# A Nanobody Against an NTF2 Family Protein: Notes on Substitutions at the Interface

Target, a nuclear transport factor 2 (NTF2) family protein from Streptomyces, possibly one domain of it: MTTATTARDVALAWLDARLAHDLDAVVGRATDDIVYDAPGIHLAGKDAFRKAEAMFLPMISGVTVISAFGDDTSALLMYSIDTAPVPGNTTGAHLTVTDGKISTLRVVYDQTPFAALRGGADQ

Starting binder, a nanobody of 122 residues: QVQLQESGGGLVQAGGSLRLSCAASGRTFSINLMGWFRQAPGKEREFVAAVILVRGKTYNADSVKGRFTISRDNAKNTVSLQMNSLKPEDTAVYYCAALRLLRGGPYFEGYWGQGTQVTVSS

Predicted structure:
């Protein structure tokens, strides 16, 4: 069958690496000039991406793919991600892929569960 | 700028107990969560336990549920991890973490201790 790896395949492998807490694999699936966008966060470059993922990965306890689509260059995922303080957070992600690696990653999700974490000890 | 000081690691026989402690100082007013992570040789760092500072709710990883208990002590900005029924697979460097929610994202900015070795012999 065809040997081409689709953007969908790249995106799903990226999620698998996240669930495995494999920071090197997560970052290795990104281009050097990756751009990551999420609500209120913009990261440019592989070093910034690694730093952010290093804090995030250990907190993940589960990932469930709801839907995944893509062609040769773009993927669109909807998945649920469990983290220690915020279980079951539904996340949408749009990815572009260049030469088998993620070049842009735009994530949207419900921020409401994170609001309960704010305010420090005096809240 | 948060500083974390860990204590309580060491060598213990399987089935034994240890209590780790972590004191946070500095600009702690924005810290949302404190907890413990661990890293065994050749493995990735993994979550162990955490407490949400504003509400006191705790979370444990499945691998330690029923054996480890995280608590805040009365003096605020200090968390402890009581580790009972220790197994050889609990052998790791244990890191205290203080986490602040980054604005607008699911990510935390983290402050880590230097780590304390826990070794469980069979």
């Amino acid at each position: 069958m065809t040997t081409a790896t689709t953007a969908r395949d790249v995106a799903l492998a990226w999620l698998d690496a996240r669930l495995a807490h494999d920071l090197d694999a997560v970052v290795g699936r990104a281009t050097d000039d990756i751009v990551y966008d999420a609500p209120g966060i913009h990261l440019a470059g592989k070093d910034a991406f690694r730093k952010a993922e290093a804090m995030f990965l250990p907190m993940i306890s589960g990932v469930t793919v709801i839907s995944a689509f893509g062609d040769d260059t773009s993927a669109l995922l909807m998945y649920s991600i469990d983290t220690a303080p915020v279980p079951g957070n539904t996340t949408g992600a749009h990815l572009t892929v260049t030469d088998g690696k993620i070049s842009t990653l735009r994530v949207v999700y419900d921020q409401t569960p994170f609001a309960a974490l704010r305010g420090g000890a005096d809240q | 700028q948060v500083q974390l000081q860990e204590s309580g690691g060491g060598l213990v026989q399987a089935g034994g107990s240890l209590r780790l402690s972590c004191a946070a100082s500095g600009r702690t007013f924005s810290i949302n969560l404190m907890g413990w992570f661990r890293q065994a040789p050749g493995k990735e760092r993994e979550f162990v336990a955490a407490v949400i500072l504003v509400r006191g709710k705790t979370y444990n990883a499945d691998s330690v549920k029923g054996r480890f208990t995280i608590s805040r002590d009365n003096a605020k900005n200090t968390v402890s991890l009581q580790m009972n029924s220790l197994k050889p697979e609990d052998t790791a460097v244990y890191y205290c973490a203080a986490l602040r929610l980054l604005r607008g994202g699911p990510y935390f900015e983290g402050y880590w201790g230097q780590g304390t070795q826990v070794t469980v012999s069979s």

Residues are numbered sequentially along each chain, so the nanobody numbers do not follow an antibody scheme. The structures are computed models, and the binding effects, credible as they may seem, are predictions and not measurements.

The site on the target is largely nonpolar. Helices supply Ala52, Met55, Phe56, Pro58, Met59, Phe114 and Leu117, with Arg118 and Gly119 at one end. Strands add Tyr36, Ile41, Leu43 and Tyr109, and loops bring Thr83, Ala84 and Pro85. Charge is sparse, and His21 and Asp22 form a polar patch in another loop.

In the starting design, the third binding loop (CDR3) does much of the work. The binder's Tyr107 packs against Tyr36, Leu43, Ala52 and Phe56 and hydrogen-bonds to Arg18 and Glu53. Pro106 lies against Phe56, Tyr109 and Phe114, while Gly104 and Gly105 hydrogen-bond to Tyr109 through their backbones. From CDR2, Tyr59 covers Ala84 and Pro85, and Ile52 meets Leu117. Framework residues contribute too: Phe37 sits on Pro58 and Met59, and Trp112 on Met55.

Each mutant below is built from the working design, meaning the best one so far, and is compared with it.

## 1. Lysine in place of Gly110

The substitution is lysine in place of the binder's Gly110, in CDR3. The mutant is inferior by the score, so the working design keeps its glycine. Gly110 makes only slight contact with the target's Met55, and the model cannot place the lysine with confidence. A likely reason is that a long, charged side chain finds little to pair with beside a nonpolar methionine.

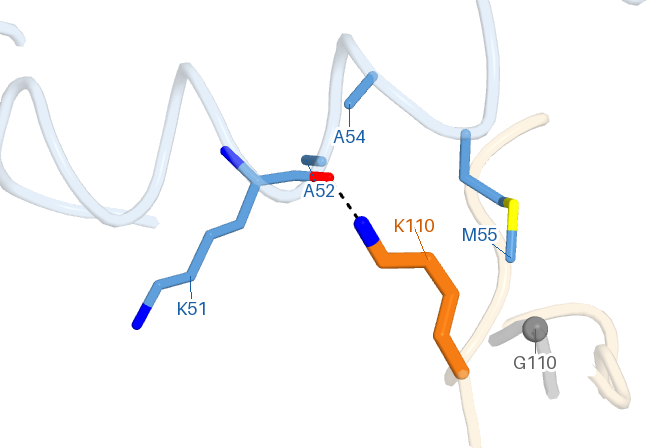
Lysine in place of Gly110, with the new side chain in orange, the old residue in gray and the target's Lys51, Ala52, Ala54 and Met55 in blue. Throughout, dashed lines are the polar contacts of just the one model drawn; some don't hold up in repeat predictions, and the text doesn't count them.

## 2. Asparagine in place of Val54

Here asparagine replaces the binder's Val54, in CDR2. The substitution is predicted to be harmless, with a score about level with the working design, which stays as it is. Val54 only grazes the target's Ala116 and Arg118, whereas the asparagine packs against Gly119. Elsewhere, the binder's Leu33 loses its contact with Pro85. One small contact is exchanged for another, which fits a result with little change.

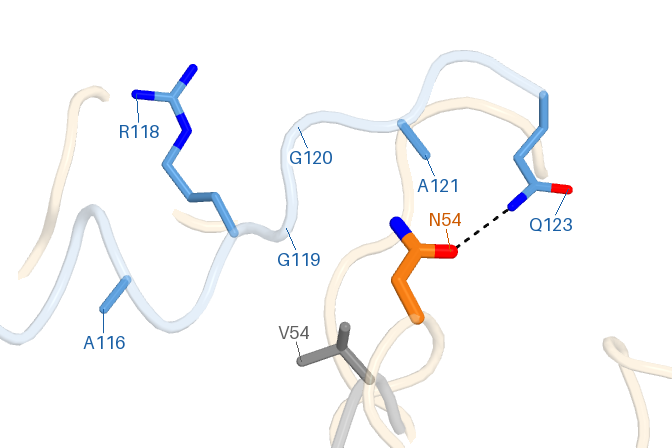
Asparagine in place of Val54, drawn with target residues Ala116, Arg118, Gly119, Gly120, Ala121 and Gln123.

## 3. Isoleucine in place of Leu99

This mutant carries isoleucine in place of Leu99, in CDR3. It is superior by the score, and by a wide margin, so Ile99 enters the working design. Leu99 touches the target's Met55 and Met59 only lightly; Ile99 packs properly against Met55. The whole pose shifts as well. The binder's Tyr107 gives up its hydrogen bond to Arg18, gains one to Thr83, pairs backbone to backbone with Phe56 and reaches Met59. Leu33 loses Pro85, and Leu101 loses Phe114. Since the two side chains are equal in size and both nonpolar, the gain probably owes more to the shifted pose than to the new contact alone.

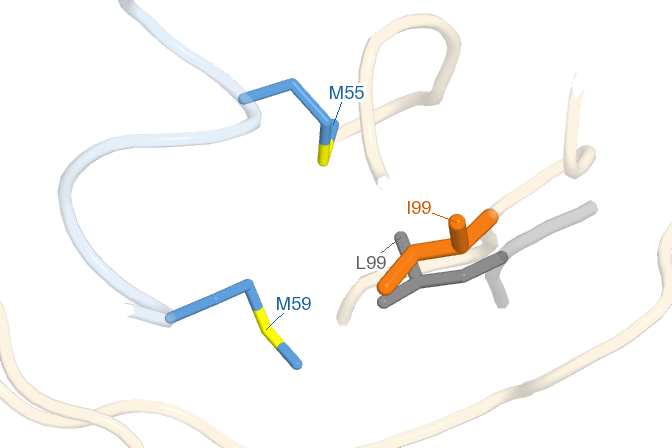
Isoleucine in place of Leu99, drawn with target residues Met55 and Met59.

## 4. Leucine in place of Tyr107

Leucine now takes the place of Tyr107. The substitution is predicted to be very harmful, and the tyrosine stays. In the working design, Tyr107 packs against the target's Phe56, Met59, Thr83, Pro85, Phe114 and Leu117, and hydrogen-bonds to Thr83. Leu107 sits instead on Tyr36 and Ile41. Its neighbor Phe108 gives up Tyr36, Ile41 and Ala52 and moves onto Met55 and Met59. Leucine has neither an aromatic ring nor a hydroxyl group, which plausibly explains why it cannot stand in for tyrosine here.

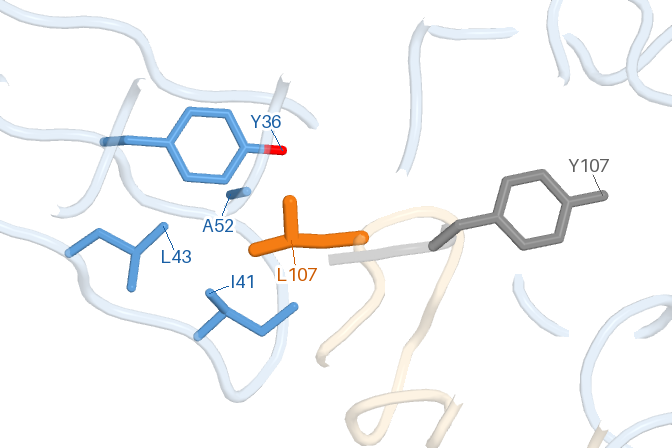
Leucine in place of Tyr107, with the old binder laid onto the new pose and target residues Tyr36, Ile41, Leu43 and Ala52 drawn.

## 5. Histidine in place of Tyr107

The same position now receives histidine. Again the mutant is far inferior by the score, and Tyr107 remains in the working design. The tyrosine's broad nonpolar contacts and its hydrogen bond to Thr83 are the features at stake, and the model finds no reliable placement for the histidine. Histidine is aromatic, but its ring is smaller and more polar, probably a poorer match for surroundings rich in Phe56, Met59 and Leu117.

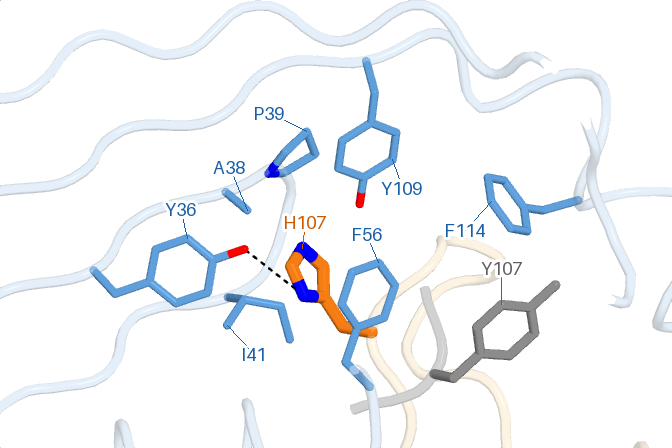
Histidine in place of Tyr107, drawn with target residues Tyr36, Ala38, Pro39, Ile41, Phe56, Tyr109 and Phe114.

## 6. Arginine in place of Tyr59

In CDR2, arginine replaces Tyr59. This is predicted to be a strongly harmful substitution, so the working design is unchanged. Tyr59 covers the target's Ala84, Pro85 and Leu117. The arginine side chain hydrogen-bonds to the backbone of Thr83 and Ala84 and lies against Pro87, but those three nonpolar contacts are gone. The pose shifts too: Ile99 trades Met55 for Met59, and the binder's Phe47 loses Met59. The new hydrogen bonds apparently do not repay the loss of an aromatic side chain from a nonpolar patch.

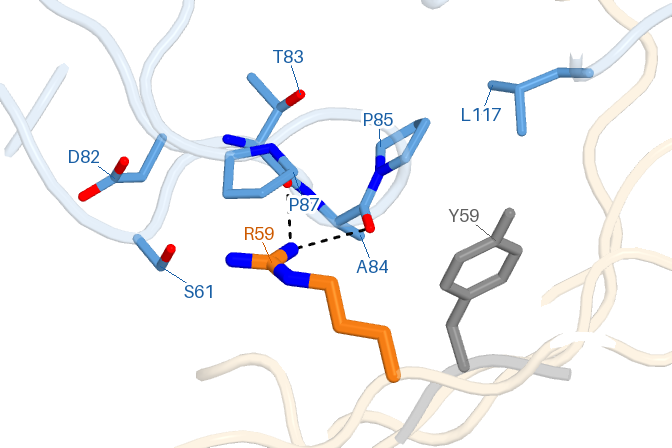
Arginine in place of Tyr59, drawn with target residues Ser61, Asp82, Thr83, Ala84, Pro85, Pro87 and Leu117.

## 7. Leucine in place of Gly104

Leucine replaces Gly104, in CDR3. By the score, the mutant is far inferior, and the glycine is retained. Gly104 lies lightly against the target's Tyr109, Gln111, Phe114 and Arg118. Leu104 gains packing against Pro39, Gly40 and Gln111, and its backbone hydrogen-bonds to Tyr109. Meanwhile Tyr107 loses its backbone pairing with Phe56. More contact at one position therefore does not mean a better score; the added bulk may disturb the rest of the loop.

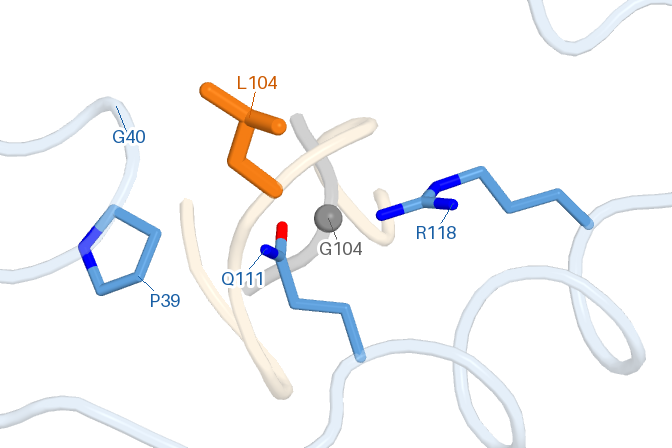
Leucine in place of Gly104, drawn with target residues Pro39, Gly40, Gln111 and Arg118.

## 8. Glycine in place of Ser30, with arginine in place of Val54

Two substitutions arrive together: glycine for Ser30 in CDR1, and arginine for Val54 in CDR2. The pair is predicted to be helpful, and both changes join the working design. Ser30 merely brushes the target's Asp122, and Gly30 has no lasting contact. Val54 touches Arg118 and Gly119 lightly, while the Arg54 side chain hydrogen-bonds to the backbone of Gly119 and packs against Gly119 and Gln123. Phe108 gains Leu43, though Tyr107 loses its backbone pairing with Phe56. The longer, polar arginine is the likelier contributor, judging by its contacts, but the two changes are not tested apart.

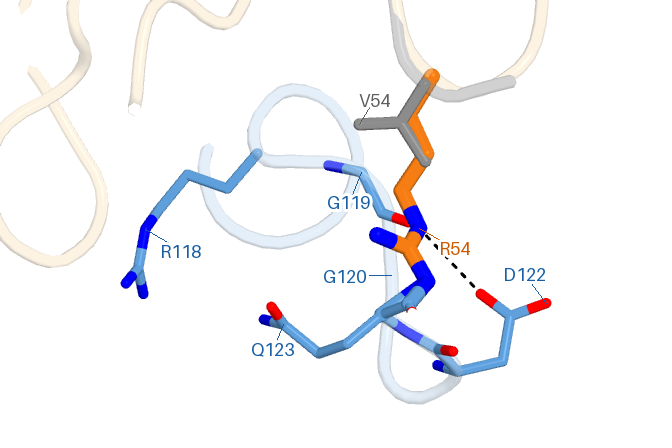
Arginine in place of Val54, drawn with target residues Arg118, Gly119, Gly120, Asp122 and Gln123.

## 9. Phenylalanine in place of Asn32, with isoleucine in place of Tyr107

Another pair follows: phenylalanine for Asn32 in CDR1, and isoleucine for Tyr107 in CDR3. Together they are predicted to be very harmful, and neither is kept. Asn32 packs against the target's Arg118, and Tyr107 holds Phe56, Met59, Thr83, Phe114 and Leu117. The model is unsure where either replacement goes. Isoleucine lacks the ring and hydroxyl of tyrosine, so it may well account for part of the loss, as leucine at this position suggests. The share due to Phe32 stays unknown.

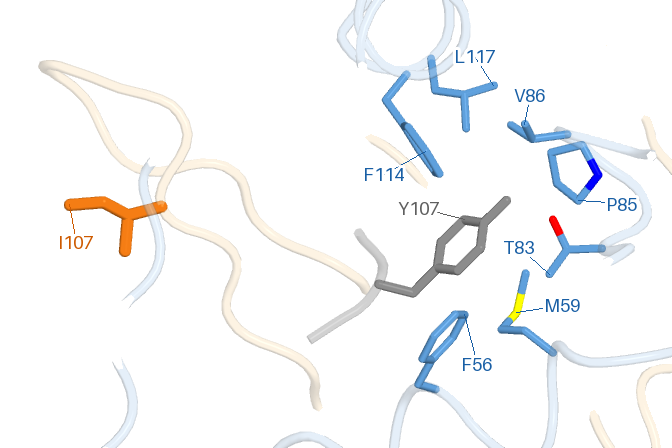
Isoleucine in place of Tyr107, with the mutant laid onto the earlier design's pose and target residues Phe56, Met59, Thr83, Pro85, Val86, Phe114 and Leu117 drawn.

## 10. Leucine in place of Ile99

Position 99 is now returned to leucine, in a binder that also carries Gly30 and Arg54. The mutant is much inferior by the score, and Ile99 stays. Both side chains pack against the target's Met55, so the local contact does not explain the difference. The changes lie elsewhere: the binder's Arg45 loses its backbone hydrogen bond to His21 and its packing on Pro58, and Tyr107 leaves Met59 while regaining Tyr36 and Arg18. The side chain's shape, rather than its size or polarity, seems to matter here.

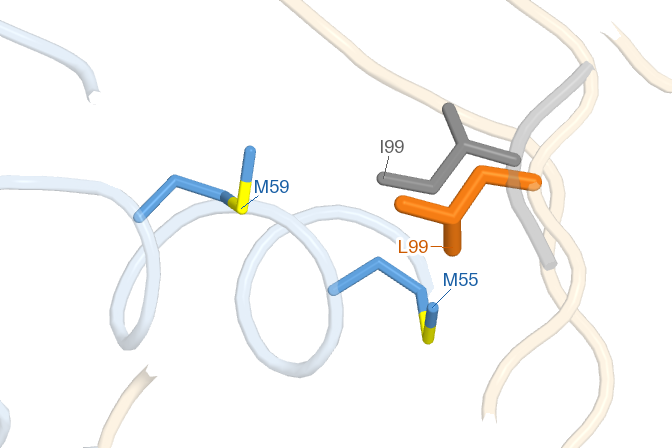
Leucine in place of Ile99, drawn with target residues Met55 and Met59.

## 11. Tryptophan in place of Leu102

Tryptophan replaces Leu102, in CDR3. The substitution is predicted to be severely harmful, and the leucine remains. Both side chains pack against the target's Ile41. Around the tryptophan, however, Phe108 loses Tyr36 and Ile41, and Arg45 loses Pro58. Tryptophan is much the larger, and it may be crowding Phe108 away from Ile41.

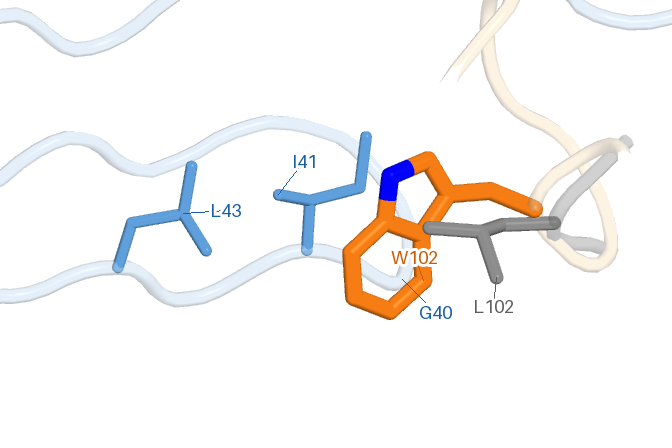
Tryptophan in place of Leu102, drawn with target residues Gly40, Ile41 and Leu43.

## 12. Histidine in place of Arg54

Histidine replaces Arg54, in CDR2. It is predicted to be harmless, scoring about the same as the working design, which keeps its arginine. Arg54 hydrogen-bonds to the backbone of the target's Gly119 and packs against Gly119 and Gln123. His54 keeps only the packing on Gly119, while the binder's Phe29 picks up Gln123. The arginine's extra contacts therefore seem to count for little by themselves.

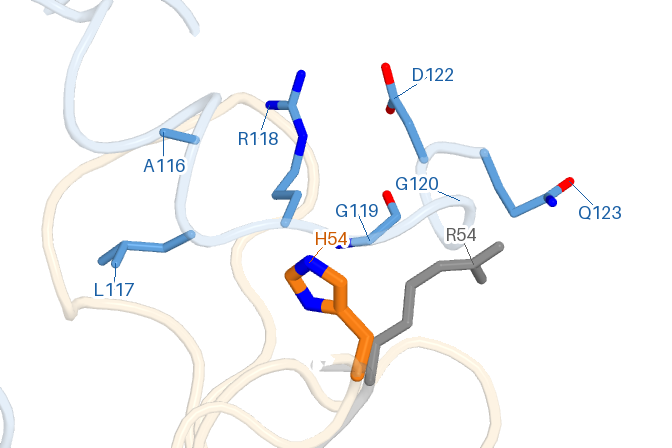
Histidine in place of Arg54, drawn with target residues Ala116, Leu117, Arg118, Gly119, Gly120, Asp122 and Gln123.

## 13. Glutamate in place of Asn32, with valine in place of Leu102

This mutant combines glutamate for Asn32 with valine for Leu102. It is far inferior by the score, and both original residues stay. Glu32 still packs against the target's Arg118 and adds a salt bridge to it, as opposite charges would suggest. Val102, being smaller, loses Ile41 and only skims Arg118. Arg45 loses both His21 and Pro58, and Phe47 loses its backbone pairing with Pro58. The salt bridge evidently does not rescue the pair, but which substitution does the damage cannot be told.

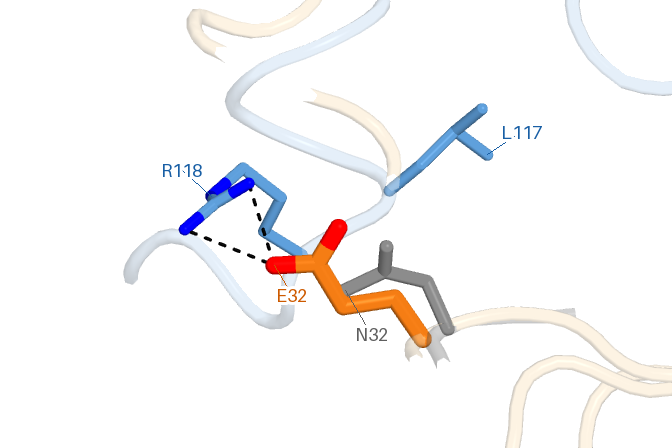
Glutamate in place of Asn32, drawn with target residues Leu117 and Arg118.

## 14. Isoleucine in place of Gly110

Position 110 is tried again, now with isoleucine. The substitution is predicted to be very harmful, and the glycine is kept. Ile110 gains packing against the target's Pro58 and Met59, where Gly110 has only a light touch on Met55. Yet the pose shifts, Arg45 loses Pro58, and Phe47 loses its backbone pairing with Pro58. Since a nonpolar side chain fares badly here as well as a charged one, bulk itself is probably the difficulty.

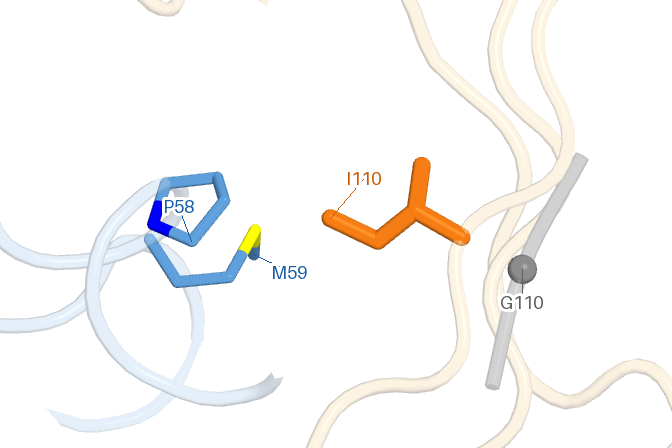
Isoleucine in place of Gly110, with the old binder laid onto the new pose and target residues Pro58 and Met59 drawn.

## 15. Threonine in place of Ile52

Threonine replaces Ile52, in CDR2. The mutant is superior by the score, and Thr52 enters the working design. Ile52 packs against the target's Leu117, whereas the smaller, more polar threonine hardly meets it. The contacts do not explain the gain, since the visible change is a loss of packing.

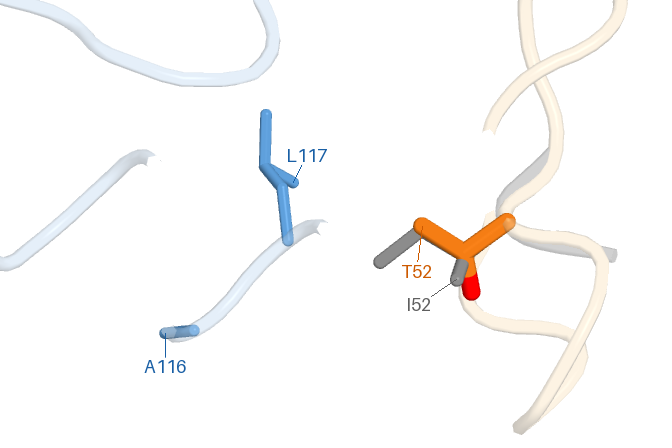
Threonine in place of Ile52, drawn with target residues Ala116 and Leu117.

## The final design

The last working design is the best overall, and by the score it is far superior to the starting binder. It carries Gly30, Thr52, Arg54 and Ile99, and its interface is modelled with confidence.

Final binder: QVQLQESGGGLVQAGGSLRLSCAASGRTFGINLMGWFRQAPGKEREFVAAVTLRRGKTYNADSVKGRFTISRDNAKNTVSLQMNSLKPEDTAVYYCAAIRLLRGGPYFEGYWGQGTQVTVSS

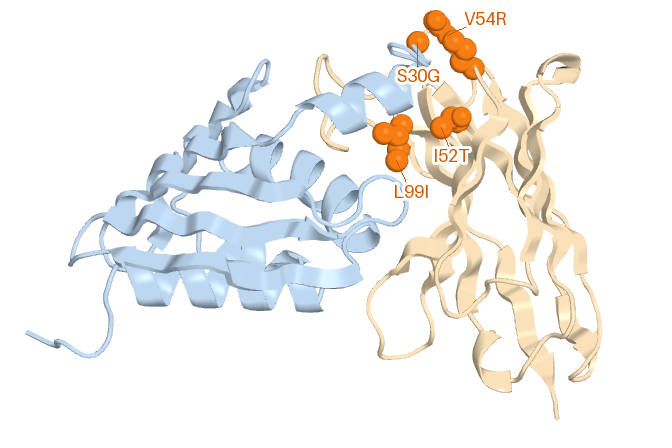
The whole final complex, with the target in pale blue, the binder in pale orange and the side chains that differ from the start as orange spheres.

## What this target wants from a binder

The predictions favor an aromatic, mostly nonpolar surface held in place by a compact CDR3. Tyr107 is the clearest case: leucine and histidine each score far worse, and isoleucine does so alongside a second change. The position appears to need both a ring, for Phe56, Met59 and Phe114, and a hydroxyl, near Thr83. Tyr59 likewise suits Ala84, Pro85 and Leu117 better than arginine does.

Position 99 favors isoleucine over leucine in both backgrounds tested, although contact with Met55 alone does not account for it. Leu102 is best left alone: tryptophan is harmful there, and valine fails in a pair whose effects are not separated. Glycine is favored at 104 and 110, where larger side chains gain contacts and still lose by the score.

Position 54, near Gly119, is tolerant. Asparagine matches valine, histidine matches arginine, and the gain seen with Arg54 is shared with Gly30. Threonine is favored at 52, for reasons the contacts leave open. At Asn32, neither phenylalanine nor glutamate has been tested alone, so the salt bridge to Arg118 remains an unproven idea.

The predictions advise against trading aromatic packing for charge, filling the glycine positions, or judging a substitution by its own contacts alone. Several mutants gain contacts where they are changed and lose them elsewhere.